The surface that this nanobody covered on bacterial S-adenosylmethionine decarboxylase proenzyme combined a loop bearing a proline and a methionine, helical segments rich in glutamate, and a lysine from a strand. The structures and effects on binding described here all came from computation, and none was measured.

Target sequence: MPTLGKHIIVELSGCSEEEINDISKVEDLMNQAAKKANANIIKSVFHKFSPMGVSGVVVISESHLSIHTWPELGYAAIDVYTCGSTTKPFKACYFLAQKFKAKKIKATYIIRGIEKKSKNNNYNFYTHKIKMVEGNVNTLKILPTLVKKIPLNNHKNNNHKSNILLLAGEK

Starting nanobody: EVQLVESGGGLVQAGESLRLSCAASGSIASARYAGWYRQPPGKQREGVAAILRSGYTDYAESVKGRFAISKANAKNTVYLQMNSLRPEDTAVYYCKVQEGLVEYWGQGTQVTVSS

Backbone model:
Amino acid sequence: MPTLGKHIIVELSGCSEEEINDISKVEDLMNQAAKKANANIIKSVFHKFSPMGVSGVVVISESHLSIHTWPELGYAAIDVYTCGSTTKPFKACYFLAQKFKAKKIKATYIIRGIEKKSKNNNYNFYTHKIKMVEGNVNTLKILPTLVKKIPLNNHKNNNHKSNILLLAGEK
Amino acid sequence: EVQLVESGGGLVQAGESLRLSCAASGSIASARYAGWYRQPPGKQREGVAAILRSGYTDYAESVKGRFAISKANAKNTVYLQMNSLRPEDTAVYYCKVQEGLVEYWGQGTQVTVSS
Repeated sequence: MPTLGKHIIVELSGCSEEEINDISKVEDLMNQAAKKANANIIKSVFHKFSPMGVSGVVVISESHLSIHTWPELGYAAIDVYTCGSTTKPFKACYFLAQKFKAKKIKATYIIRGIEKKSKNNNYNFYTHKIKMVEGNVNTLKILPTLVKKIPLNNHKNNNHKSNILLLAGEK
Repeated sequence: EVQLVESGGGLVQAGESLRLSCAASGSIASARYAGWYRQPPGKQREGVAAILRSGYTDYAESVKGRFAISKANAKNTVYLQMNSLRPEDTAVYYCKVQEGLVEYWGQGTQVTVSS
């Protein structure tokens, strides 16, 4: 059964304060990340908070990317939501982690819009959390284009034993 | 638990300078954020300047180049040097310190800039 979307929720820690506080850099990098995800950009909207912080959205034909930064914490919260089979949302996540000079990444991969037929021939839409990945960005040798699929049998949120290498498809 | 008391406000002429002080009741050396906000008459509170534990600073565009934030950890004090003051800088100025996710605010000090 096809799914409607791939959603990656990303926590970037230890980011460069300057890189995540500059609205022009953040907007440019978010647009580049959408292109790395093989997505078609429609428009973007970004706001600089005074004195610090950036929030923004890149609208794509395949859904969206979003960000909010806390330079005072070295932290960026990112959403990468894409539909279709040709998008590569992990490439966007890896690209942003590198460009913001994050030291750590946590990524939660969620499948959304899983359509299931009930016994009455009715259809419902479900979500399924596949994986949480955690790692040190600077020590990872990751190929973000090669992501191994994880079986759809995890029903708990576990923040343990995840590896950015699996998201990138290395080993 | 940190209490913040602002001082150094007052009435000045356009083009003059003021230095605001924010005295903290406890150590601010571990604070990740210290900043100044202001509320102009009849307007919403707005961010003016911030300094992070690393020493990184940023400013509202309207004050960049005229205002300078600093802190003295040994004195548990945050400063705002305000140069080339303009009538539109008239506001109540508030100090904020953030420790982890906990925010502390001062009571504010009035700054009035006459033309």

Numbering runs sequentially along each chain, not by an antibody scheme. At the start, binder Y37 and A50 rested against target P51, while A50, L52, Y56 and D58 of CDR2 surrounded target M52. Binder Y33 and L52 lay against target E72. Binder S54 hydrogen-bonded to target E17, and both Y56 and D58 to target N21. Each step was made from, and compared with, the best design so far, called the reference.

The first step, A50P in CDR2, gave a variant predicted to bind more weakly than the reference. The alanine had fitted against target P51 and M52, whereas the variant could not be placed reliably. Proline restricts the backbone and lacks an amide hydrogen, so it may have distorted the base of the loop.

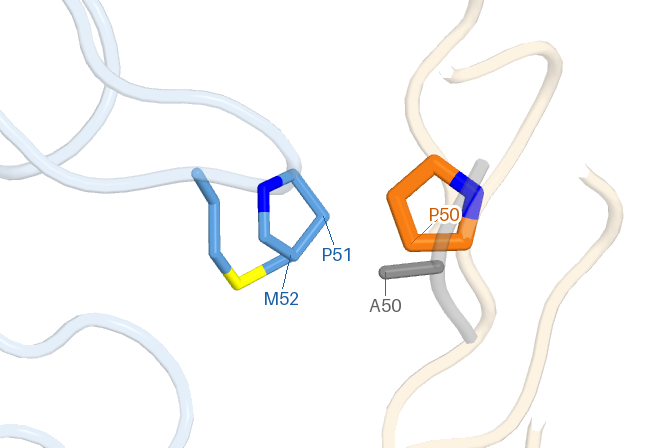
A50P beside target P51 and M52, with the old side chain gray, the new one orange and target residues blue. In every panel, a dashed line is a polar contact in that particular model; the text follows the consensus of the predictions, so the two can differ.

With Y33E, S54N, Y56F and Q98E together, the modelled complex was likely much looser than with the reference. No dependable binding geometry emerged. Y56F removed the hydroxyl from a residue that had hydrogen-bonded to target N21, and S54N altered the partner of target E17. The new glutamates also replaced residues near target E72, inviting repulsion, but no single mutation could be blamed.

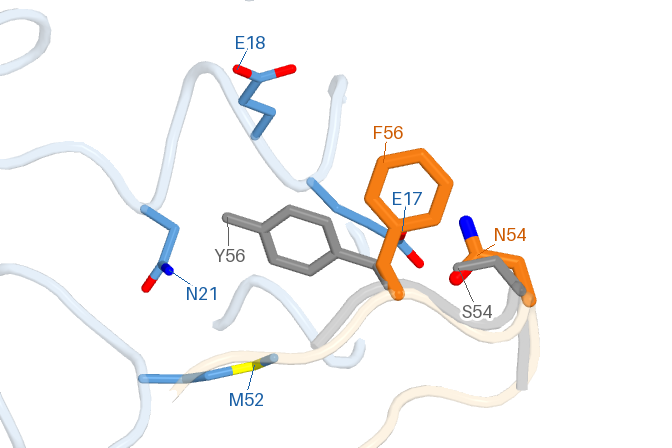
Y56F and S54N with target E17, E18, N21 and M52, the variant laid onto the earlier design's pose.

Per the model, combining R32I, A50W, D58L and Q98H probably impaired recognition of the target. The variant's position was uncertain. Leucine could reproduce neither the hydrogen bond from binder D58 to target N21 nor its salt bridge with target K48, and tryptophan may have crowded target P51 and M52. Binder R32 and Q98 had only grazed the target.

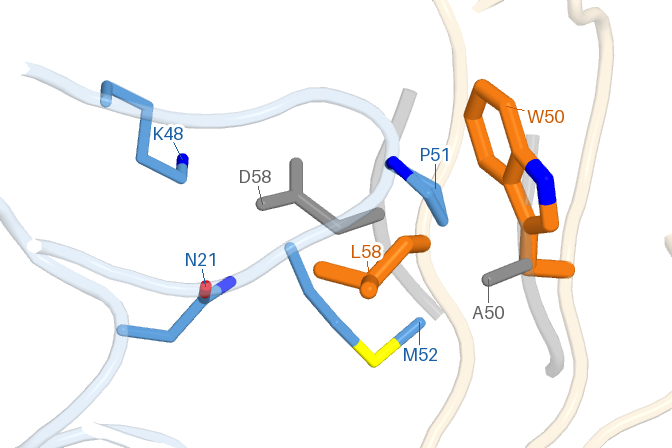
D58L and A50W with target N21, K48, P51 and M52.

In this model, A50Y alone appeared to leave the nanobody far worse at binding. It yielded no trustworthy complex to inspect. A plausible reading is that the space against target P51 and M52 suited a methyl group and could not take a phenol ring.

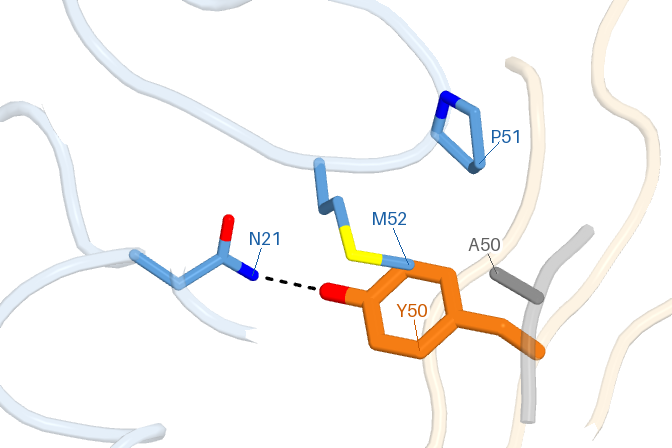
A50Y with target N21, P51 and M52.

Modelling suggested that, upon L52R, the binder lost a great deal of affinity. The leucine had nestled among target E17, M52 and E72, and the arginine variant found no convincing placement. Despite the nearby acids, this spot seemed to call for nonpolar packing against methionine and the carbon stems of the glutamates.

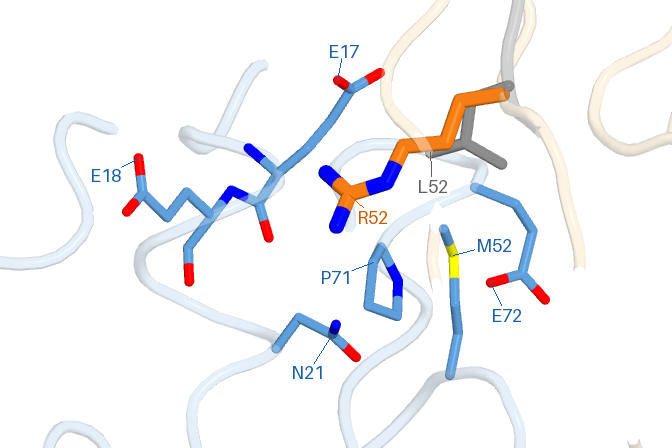
L52R with target E17, E18, N21, M52, P71 and E72, the variant laid onto the earlier design's pose.

Benchmarked against the reference, still the starting design, the R32K variant ranked higher for predicted binding and became the new reference. Both side chains at this CDR1 position merely brushed target E72 and L73, and both are positively charged. The contacts did not explain the gain.

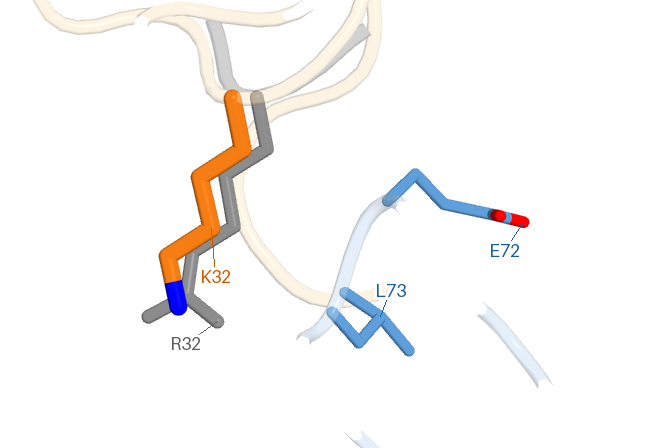
R32K with target E72 and L73.

The next step, D58S in CDR2, gave a variant predicted to bind more tightly, and it was carried forward. Serine kept the hydrogen bond to target N21 and the contact with M52. It gave up the salt bridge with target K48 but formed a hydrogen bond to the backbone of P51, while binder A50 lost touch with target M52. The salt bridge was evidently dispensable, perhaps because a small neutral hydroxyl costs less to bury than a carboxylate.

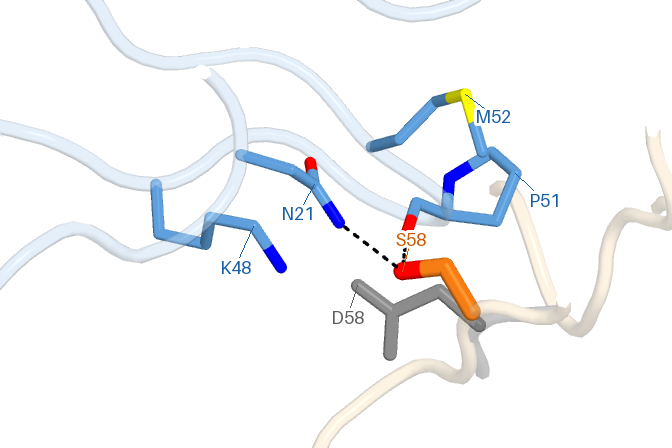
D58S with target N21, K48, P51 and M52.

The computed complex bearing Y33M, R53K, Q98L and E99I was likely tighter than with the reference, and all four mutations joined R32K and D58S. In CDR1, methionine stayed against target E72 without the tyrosine's contact with M52. In CDR3, L98 skimmed target E72 and L73, and the unchanged L101 newly settled onto L73. Binder positions 53 and 99 made no lasting contact before or after. Added nonpolar packing around target L73 may have helped, although the credit belonged to the set.

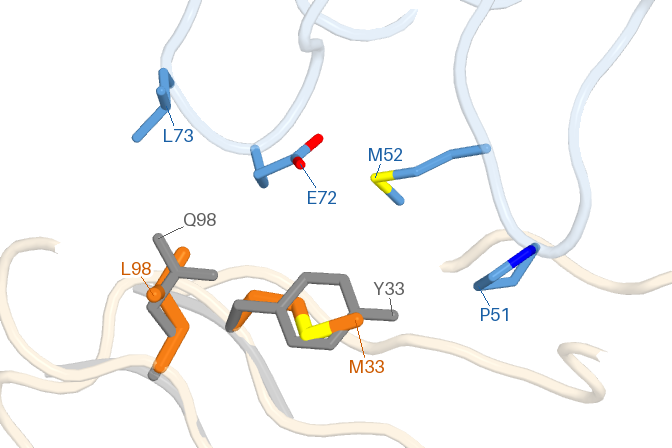
Y33M and Q98L with target P51, M52, E72 and L73.

According to the model, Y56R probably weakened recognition of the target. The tyrosine had lain across target E17 and E18 and hydrogen-bonded to N21. Arginine stayed against E18 and formed a salt bridge with it, but let go of E17 and N21. An ion pair was apparently a poor exchange for the ring's broader fit and hydrogen bond.

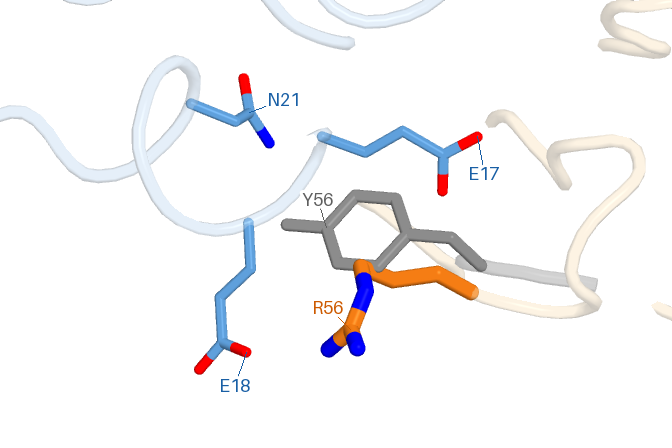
Y56R with target E17, E18 and N21.

Together, K32N, A50H, L52F and S54K appeared in the model to make the nanobody a much poorer binder. Several contacts were added: H50 reached target M52, F52 reached target P71, and K54 hydrogen-bonded to the backbone of target G14. However, K54 also came close to the like charge of target K103, and binder S58 lost its hold on target P51 and M52. Repulsion and crowding at that loop may have outweighed the additions.

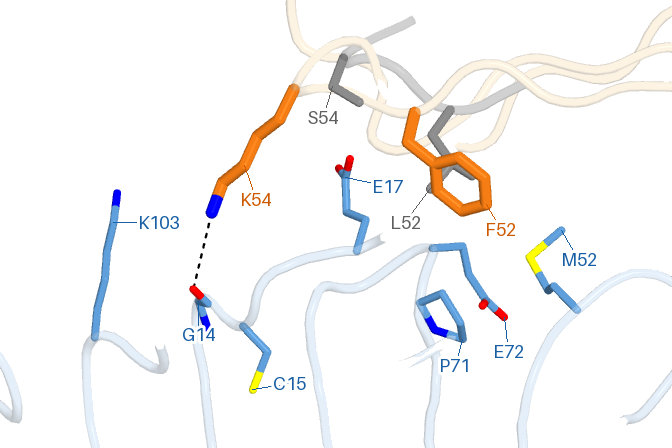
L52F and S54K with target G14, E17, M52, P71, E72 and K103.

The calculations suggested that, with M33Y, Y56R, S58N and E103D, affinity fell steeply. Binder R56 formed salt bridges with target E17 and E18 but lacked the tyrosine's bond to N21. Binder N58 held on to target N21 while losing the hydrogen bond to the P51 backbone. Y33 regained target M52, and binder position 103 stayed clear of the interface. Y56R had already been unfavorable alone, so the other mutations presumably deepened the loss.

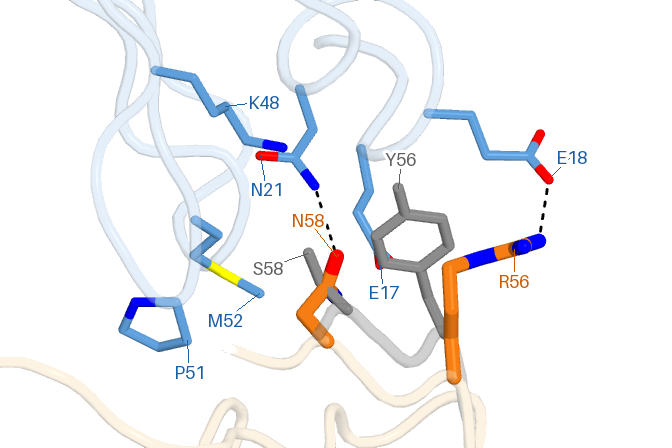
S58N and Y56R with target E17, E18, N21, K48, P51 and M52.

Set against the reference, the S58R variant ranked far lower for predicted binding. Serine had tucked in beside target N21, P51 and M52, and with arginine no reliable arrangement was found. The long side chain may have been too large there, and its charge unwelcome near target K48.

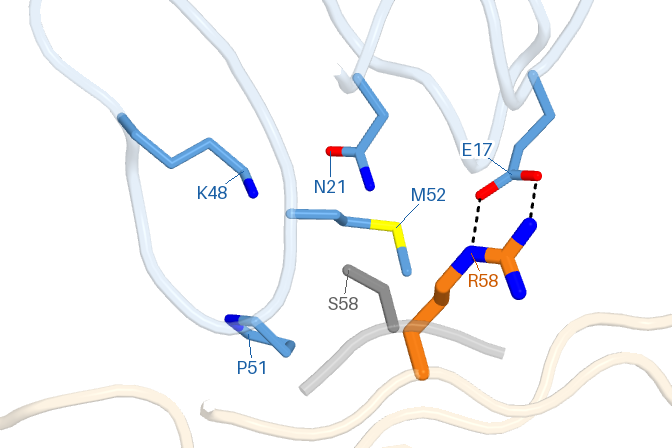
S58R with target E17, N21, K48, P51 and M52.

A step combining K32I, S54N, Y56S and Y59L produced a variant expected to bind far more weakly. Binder N54 lost the hydrogen bond to target E17, and S56 only just reached E17, abandoning E18 and N21. Binder I32 now leaned on target L73 and A50 regained target M52, while position 59 remained marginal. Losing the CDR2 grip on the helical residues seemed the likeliest cause.

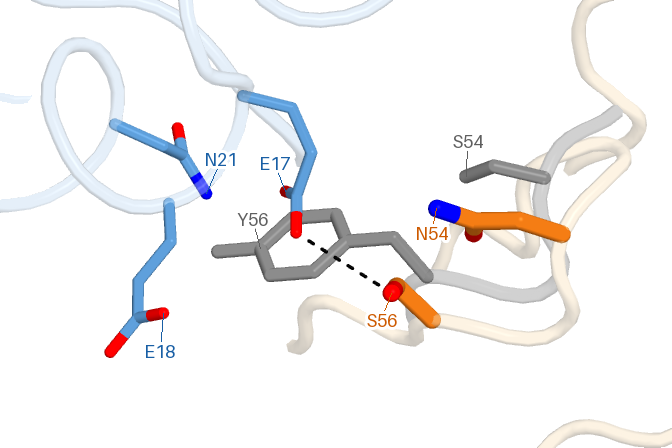
Y56S and S54N with target E17, E18 and N21.

With M33H, the predicted complex was likely far looser than with the reference. Histidine sat against target E72 as methionine had, so the contacts left the drop unexplained. A rigid polar ring may have fitted less well than a flexible nonpolar chain.

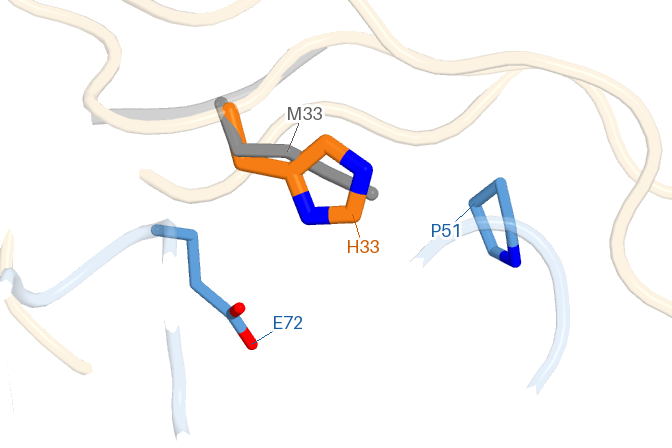
M33H with target P51 and E72.

Per the model, L52F alone probably left recognition about the same, and the reference kept its leucine. Phenylalanine preserved the contacts with target E17, M52 and E72 and added P71. Meanwhile, target M52 gained contact with binder M33 and lost it with S58, changes that may have offset each other. This suggested that L52F by itself had not caused the large loss in the earlier combination.

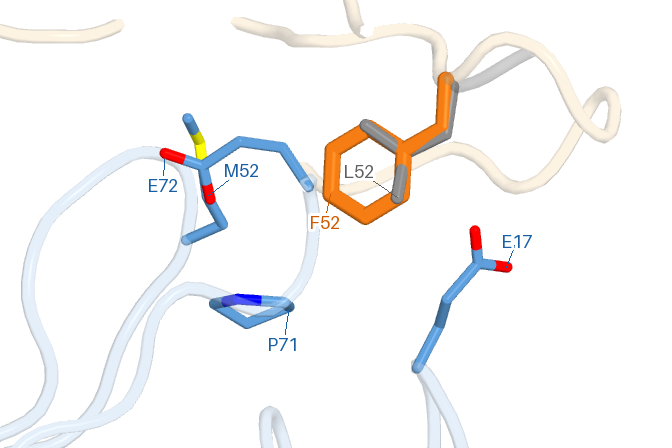
L52F with target E17, M52, P71 and E72.

The best design overall carried R32K, Y33M, R53K, D58S, Q98L and E99I. It was predicted to bind far better than the start, with a confidently modelled interface.

Final sequence: EVQLVESGGGLVQAGESLRLSCAASGSIASAKMAGWYRQPPGKQREGVAAILKSGYTSYAESVKGRFAISKANAKNTVYLQMNSLRPEDTAVYYCKVLIGLVEYWGQGTQVTVSS

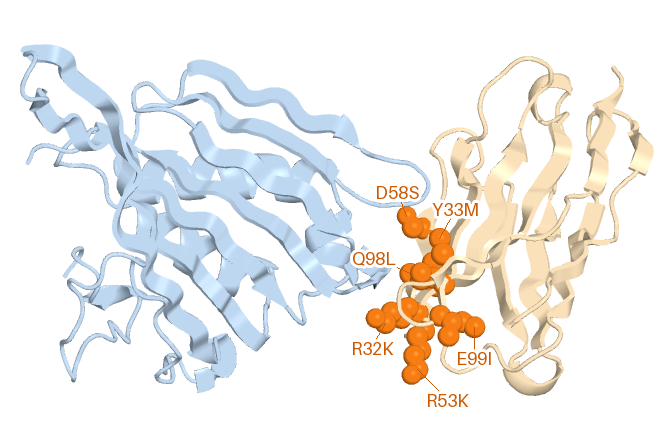
The whole final complex, with the target pale blue, the binder pale orange and side chains that differ from the start as orange spheres.

For this target, the predictions favored an interface carried by CDR2: a small alanine at 50 against target P51, leucine or phenylalanine at 52 among target E17, M52 and E72, serine at 54 bonded to target E17, tyrosine at 56 spanning target E17, E18 and N21, and serine at 58 bonded to target N21 and the P51 backbone. Around that core, they favored lysine over arginine at 32 and methionine over histidine at 33, with binder Y37 on target P51 and binder L101 on target L73. They argued against proline or bulky rings at 50, and against arginine at 52, 56 or 58. Acidic as this surface was, close packing and neutral hydrogen bonds served CDR2 better in the models than added positive charge.